# Mutating a nanobody against a starfish IRS-type PTB domain-containing protein

The target is an IRS-type PTB domain-containing protein from Asteroidea.

Target sequence: MGGQQSTNGTDAYKVDIFGDSMRKKFDRGELKVTATHLCFVGAKNNFEWPLGDLKRFGQGKKVFSVELLDHNDILNTREVIFRSKSAQVICEDFREKLAALEESISRPAPETAPMVEAVS

Starting nanobody (each chain is numbered sequentially, with no antibody scheme): QVQLVETGGGLVQPGGSLKLSCAASGSTLSGFFVGWYRQAPGKQRELVATMSILGSTISEDSVKGRFTISRDNAKNTVYLQMNSLKPEDTAVYYCNANNVYSRGEDYWGQGTQVTVSS

None of these binders was made or assayed, so every structure and binding effect below is a computed prediction.

## 1. S52K and N98G

Combining S52K in CDR2 with N98G in CDR3 decreased predicted affinity relative to the starting design. Binder S52 had hydrogen-bonded to target D53. The lysine formed a salt bridge there and reached target L69, while G98 gave up the asparagine's faint contact with target K55 and R56.

The pose also shifted. Binder F33 traded target D53 and L54 for R56, and binder I53 left target I105, although binder G31 and Y101 gained backbone hydrogen bonds with target E102 and R95, respectively. The lost packing may have outweighed these gains, but either mutation could have caused it.

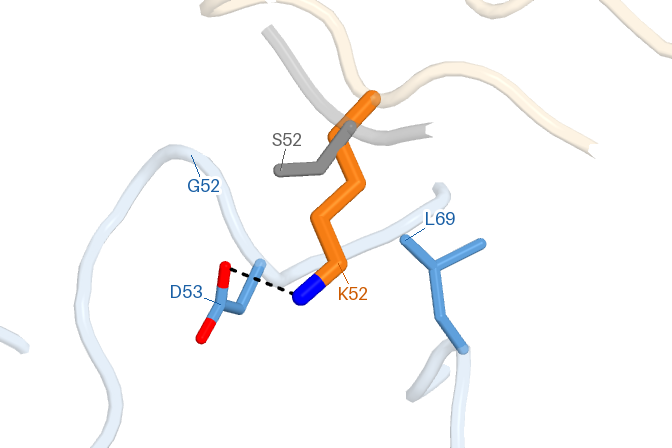
S52K beside target G52, D53 and L69, with the old side chain in gray, the new one in orange and target residues in blue. Here and below, any dashes link polar atoms that lie close in one sampled model; a bond that most other predictions lack is treated as absent in the text.

## 2. S52D

With S52D alone, predicted affinity fell sharply, and the complex could not be modelled reliably. The serine hydroxyl could donate a hydrogen bond to target D53. Aspartate normally cannot, and it would bring a second negative charge to the same spot, so repulsion was a likely cause.

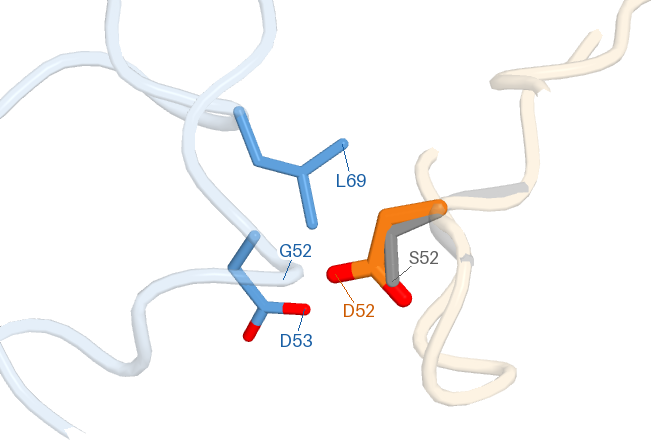
S52D overlaid on the earlier design's pose, near target G52, D53 and L69.

## 3. N98I

The N98I mutant underperformed the starting design by a wide margin in silico. Binder N98 had only grazed target K55 and R56, yet isoleucine left no dependable pose. Such light contacts did not explain the loss. A branched, nonpolar side chain may have fitted poorly here or altered the shape of CDR3.

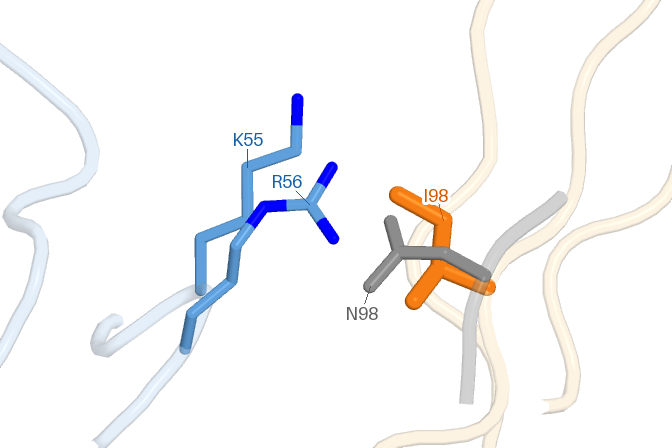
N98I placed on the earlier pose, next to target K55 and R56.

## 4. S56A

S56A, in CDR2, caused a large decrease in predicted affinity. Like binder S52, S56 had hydrogen-bonded to target D53. Alanine removed only the hydroxyl, and that was enough to leave the binding mode uncertain. This suggested that D53 needed both serines as partners.

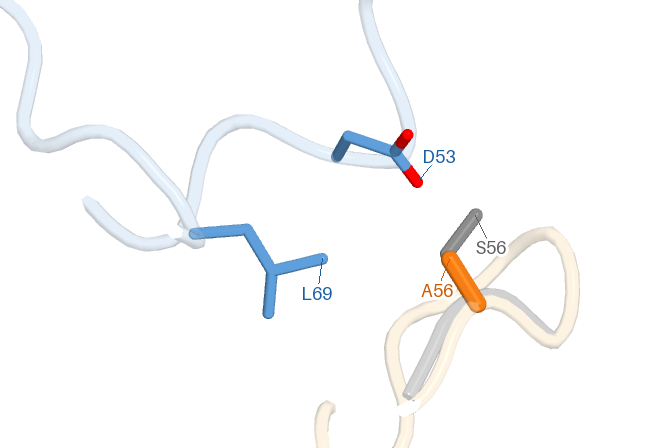
S56A superimposed on the earlier pose, with target D53 and L69.

## 5. S30K and I53R

Pairing S30K in CDR1 with I53R in CDR2 gave a mutant that badly underperformed in silico. Binder S30 had hydrogen-bonded to target S106. Binder I53 had packed against target G52 and I105, with its backbone hydrogen-bonded to that of G52. No convincing complex emerged with the two long, charged replacements. Arginine seemed a poor match for that nonpolar patch, though its effect was not separated from the lysine's.

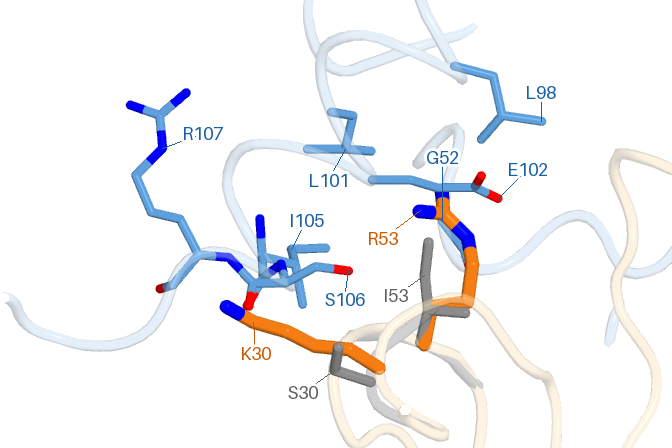
I53R and S30K on the earlier pose, near target G52, E102, I105 and S106.

## 6. S52G and Y101R

When S52G was combined with Y101R in CDR3, predicted affinity decreased steeply. Binder Y101 had rested on L98 and E102 of a target helix and hydrogen-bonded to the backbone of target A99. The mutant had no trustworthy pose to show what arginine did there. Glycine necessarily removed the hydroxyl that binder S52 offered target D53, which was one plausible cause.

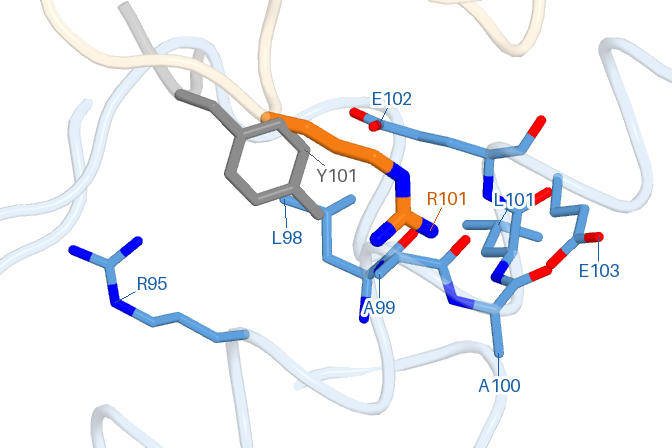
Y101R overlaid on the earlier pose, facing target L98, A99 and E102.

## 7. V100P and Y101R

The CDR3 pair V100P and Y101R left predicted affinity about level with the starting design, which remained the best so far. Binder V100 had contacted target K55, R56, F57 and L98, whereas proline kept only L98. R101 lost the tyrosine's hydrogen bond but lay along target L98, A99 and E102 and formed a salt bridge with E102. Arginine was evidently tolerated, which pointed to S52G as the main problem in mutant 6.

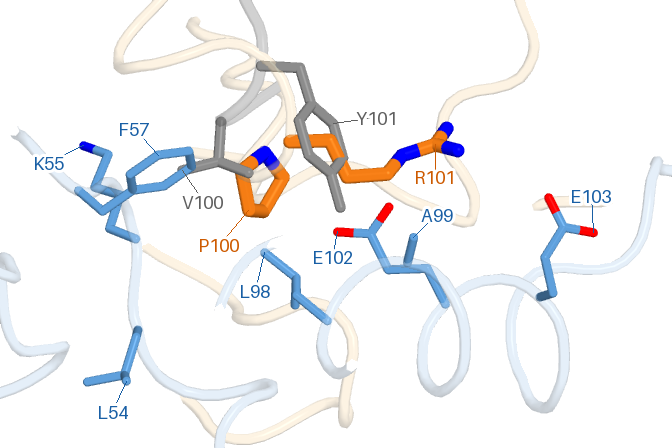
Y101R and V100P with target K55, F57, L98, A99 and E102.

## 8. I58V and Y101R

With I58V in CDR2 and Y101R, the nanobody outperformed the starting design in silico. Valine kept the isoleucine's contacts with L69 and D70 in a target loop. R101 again replaced the tyrosine's hydrogen bond with a salt bridge to target E102 while lying against the helix. Binder R103 also settled on target F57, albeit near the like charge of target R95.

The salt bridge was an appealing explanation, but neither mutation was tested alone. Both were carried forward in the new best design so far.

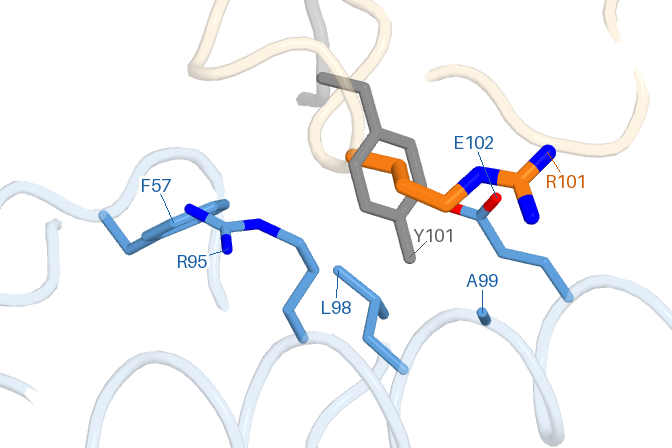
Y101R among target F57, R95, L98, A99 and E102.

## 9. F33N

F33N, in CDR1, decreased predicted affinity compared with the best design so far. The phenylalanine ring had covered target G52, D53, L54, K55 and L69. Asparagine offered a hydrogen bond to the K55 backbone in place of that packing, and binder I53 lost its backbone hydrogen bond to target G52. The ring may have helped seat CDR2 as well as filling space.

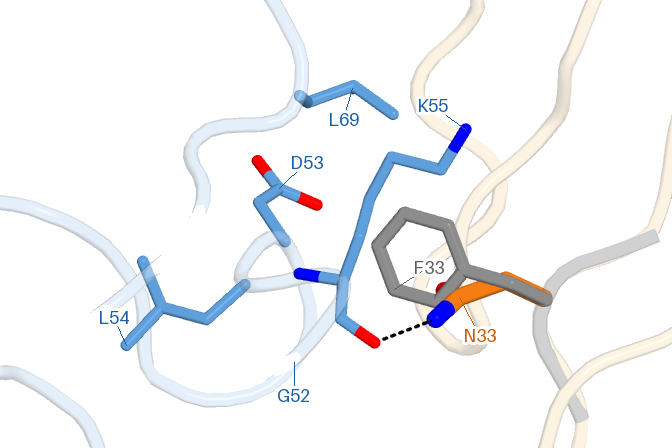
F33N against target G52, D53, L54, K55 and L69.

## 10. V100P

On its own, V100P left predicted affinity essentially unchanged and was not kept. In this background binder V100 touched target K55, F57 and L98, and proline retained only L98. The valine's other contacts apparently contributed little, or proline's rigidity made up for them.

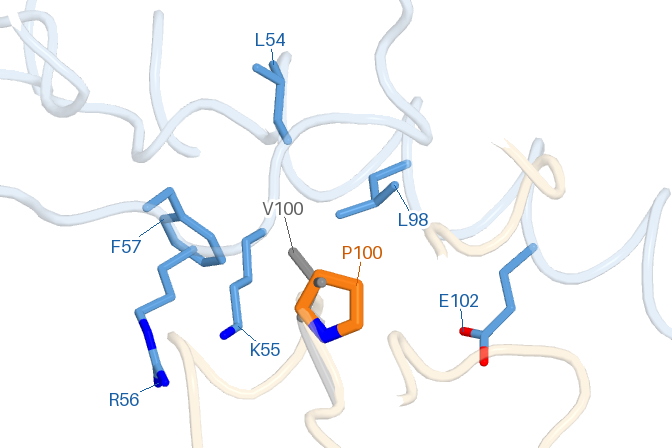
V100P near target K55, R56, F57 and L98.

## 11. S52R

The S52R mutant heavily underperformed the best design so far in silico. Arginine could in principle have replaced the serine's hydrogen bond to target D53 with a salt bridge, but no reliable pose was found. Since acidic and basic replacements had both fared poorly, the small size and hydrogen-bond geometry of serine probably mattered more than charge.

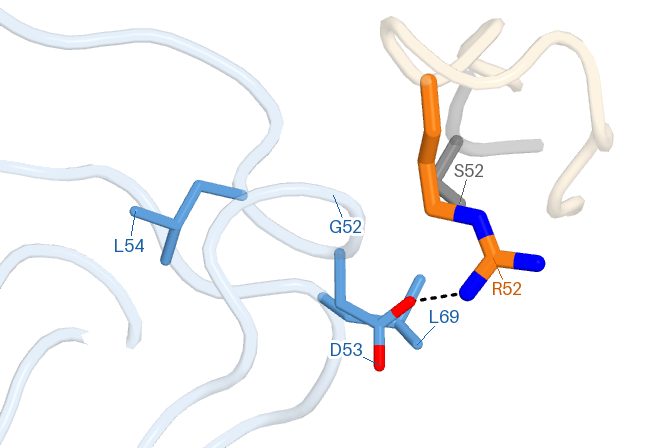
S52R laid onto the earlier pose, beside target G52, D53, L54 and L69.

## 12. G31T

G31T, in CDR1, increased predicted affinity. Binder G31, having no side chain, had only brushed target E102 and S106. Threonine packed against E102 and I105, which lie about a turn apart on the target helix. It probably filled unused space with a group suited to a partly polar, partly nonpolar surface. G31T joined I58V and Y101R in the best design so far.

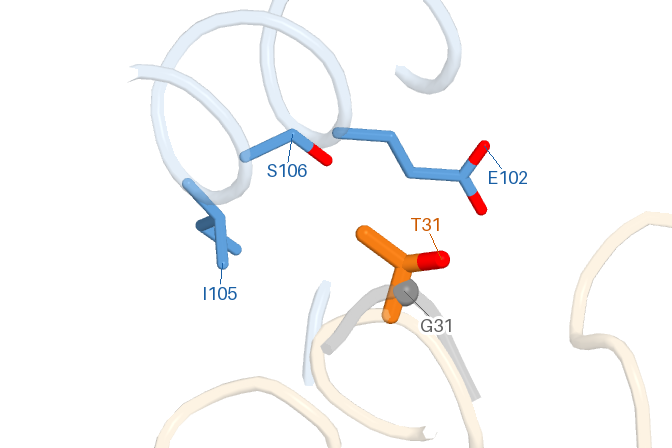
G31T alongside target E102, I105 and S106.

## 13. V100P with T31 present

Added to this new background, V100P neither outperformed nor underperformed in silico, so valine stayed. Binder V100 now packed only on target L98, while proline made glancing contacts with target L54, K55, F57, L98 and E102. Close packing at this position again seemed to count for little.

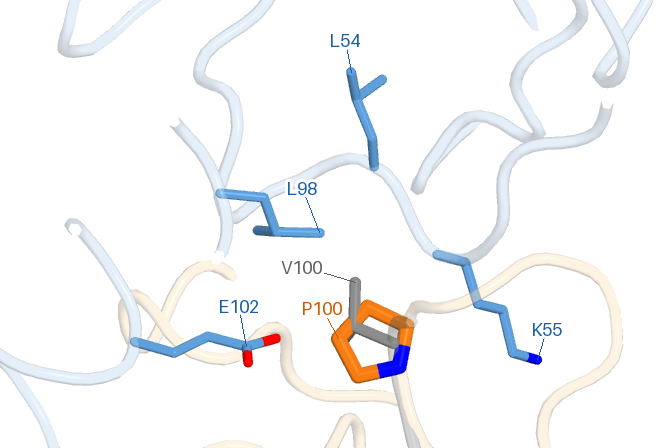
V100P with target L54, K55, L98 and E102.

## 14. F33N and V100P

Together, F33N and V100P held predicted affinity roughly steady, and neither was adopted. Asparagine packed on target K55 and hydrogen-bonded to its backbone, but lacked the ring's broader coverage. Binder I53 again lost its backbone bond to target G52, and P100 only skimmed target L98 and nearby residues.

The contacts did not clearly explain why this differed from mutant 9. Either T31 or P100 might have cushioned the loss, so the value of F33 appeared to depend on context.

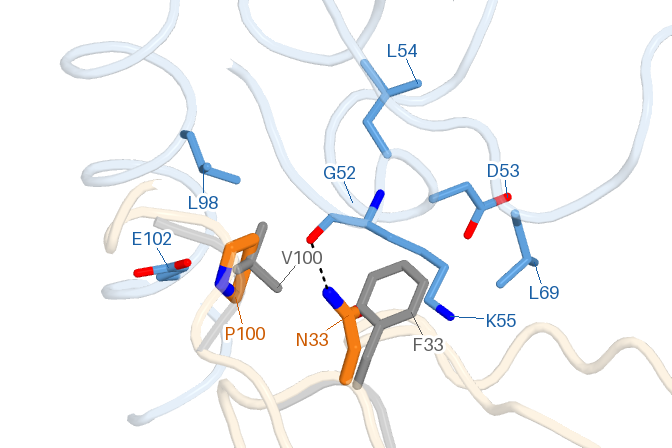
F33N and V100P near target G52, D53, L54, K55, L69, L98 and E102.

## 15. S52Y and D106A

S52Y with D106A in CDR3 produced a large drop in predicted affinity. Binder S52 had hydrogen-bonded to target D53 and, in this background, also touched target L69. Binder D106 had formed a salt bridge with target R56. The mutant could not be placed with confidence. Tyrosine may have crowded the serine's site, and alanine could not pair with R56, so either change could have been responsible.

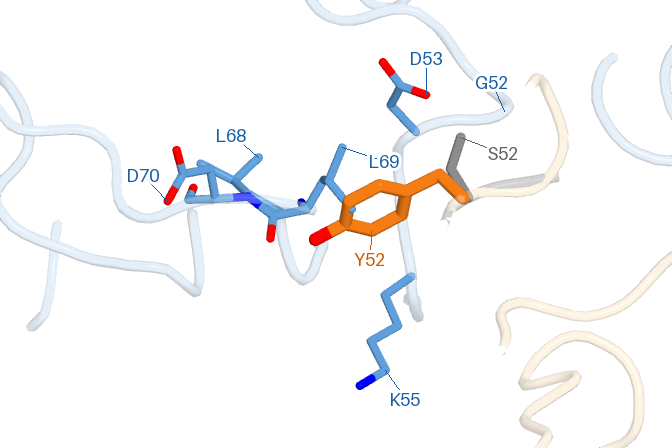
S52Y superimposed on the earlier pose, near target D53, K55, L69 and D70.

## 16. F33N and D106R

The F33N and D106R mutant underperformed greatly in silico, and its pose was unresolved. Besides removing the ring that covered target G52 to K55 and L69, it put a positive charge where binder D106 had paired with target R56. Other F33N mutants had kept a defined pose, so repulsion from R56 was a reasonable suspect, although D106R was not tested alone.

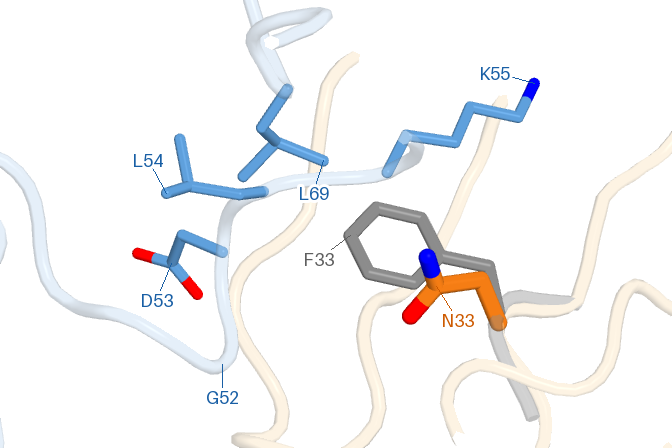
F33N on the earlier pose, with target G52, D53, L54, K55 and L69.

## 17. N99A

N99A, in CDR3, made no appreciable difference to predicted affinity and was not carried forward. Neither asparagine nor alanine made lasting contact with the target. Unlike its neighbor N98, binder position 99 accepted the nonpolar replacement it was given.

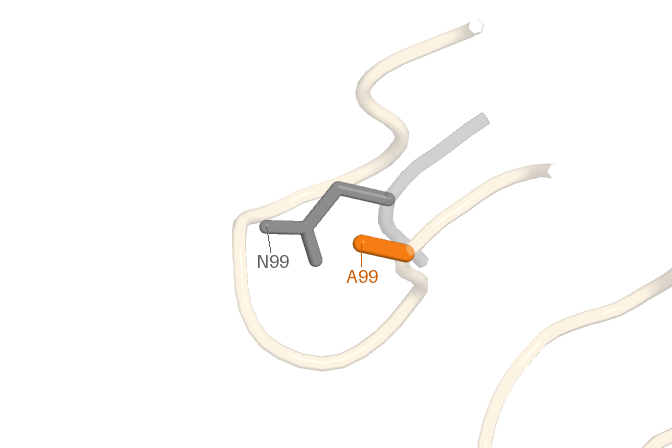
N99A, with no target residue close enough to be drawn.

## 18. I53V

Predicted affinity decreased with I53V. Valine preserved the packing and backbone hydrogen bond with target G52 but no longer reached target I105. Being one carbon shorter than isoleucine, it probably left that hydrophobic contact unfilled.

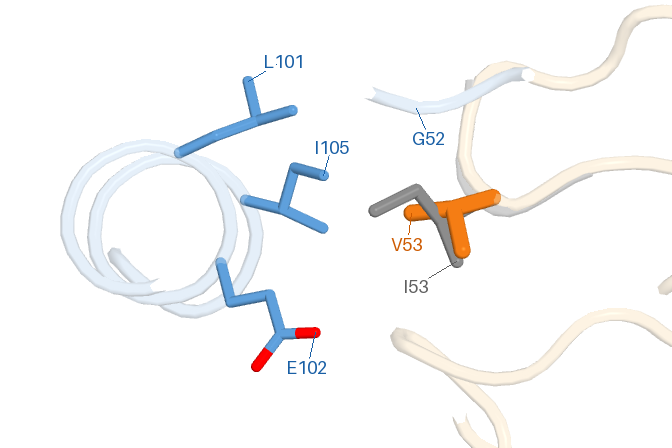
I53V beside target G52, L101, E102 and I105.

## 19. I53L and D106S

Combining I53L with D106S gave a mutant that underperformed the best design so far in silico. Leucine kept the isoleucine's contacts with target G52 and I105, including the backbone hydrogen bond. Serine scarcely reached target R56, where aspartate had formed a salt bridge. Losing that bridge was the more visible explanation, though leucine's different shape may also have had a cost.

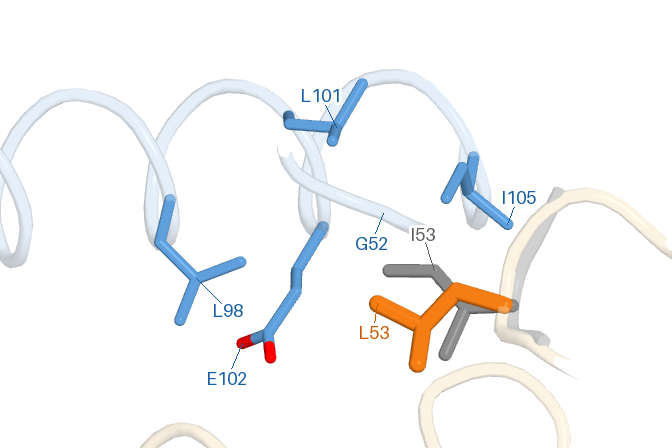
I53L with target G52, L98, L101, E102 and I105.

## What this target wants from a binder

The best design overall was mutant 12, carrying G31T, I58V and Y101R. It far outperformed the starting nanobody in silico, and its interface was modelled with confidence.

Final sequence: QVQLVETGGGLVQPGGSLKLSCAASGSTLSTFFVGWYRQAPGKQRELVATMSILGSTVSEDSVKGRFTISRDNAKNTVYLQMNSLKPEDTAVYYCNANNVRSRGEDYWGQGTQVTVSS

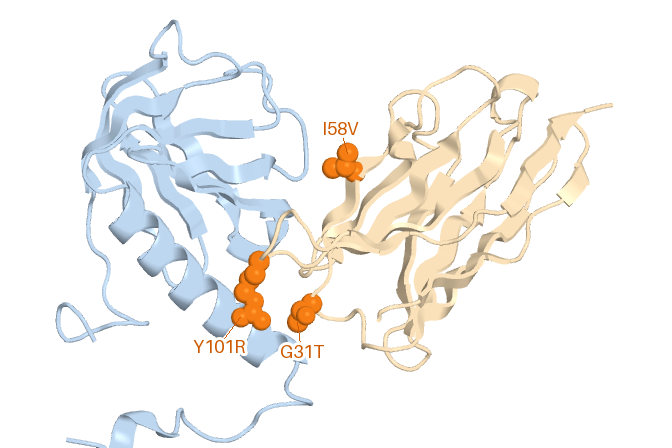
The whole final complex, with the target in pale blue, the binder in pale orange and the side chains that differ from the start as orange spheres.

Around target D53, the predictions favored small hydroxyl donors at binder positions 52 and 56. Every mutant that replaced either serine underperformed, even one that gained a salt bridge. Next to them, they favored isoleucine at binder 53, long enough to span target G52 and I105, and a phenylalanine ring at binder 33, although asparagine matched it in one combination.

Along the target helix, the predictions favored threonine at binder 31 against E102 and I105, the only mutation shown to help by itself. Arginine at binder 101, paired with target E102, helped in combination with valine at binder 58, which rested on target L69 and D70.

At the target strand, they favored aspartate at binder 106 opposite R56, though that evidence came only from double mutants. They also favored keeping binder N98, which hydrogen-bonded to the backbone of target K55 in the final model, where framework residue Y37 of the binder bonded to K55 too. Binder positions 99 and 100 were more forgiving, accepting alanine and proline respectively.

The changes to avoid, according to these predictions, were bulk, charge or a missing hydroxyl at binder 52, a missing hydroxyl at 56, a shorter side chain at 53, isoleucine at 98, and probably any loss of the negative charge at 106.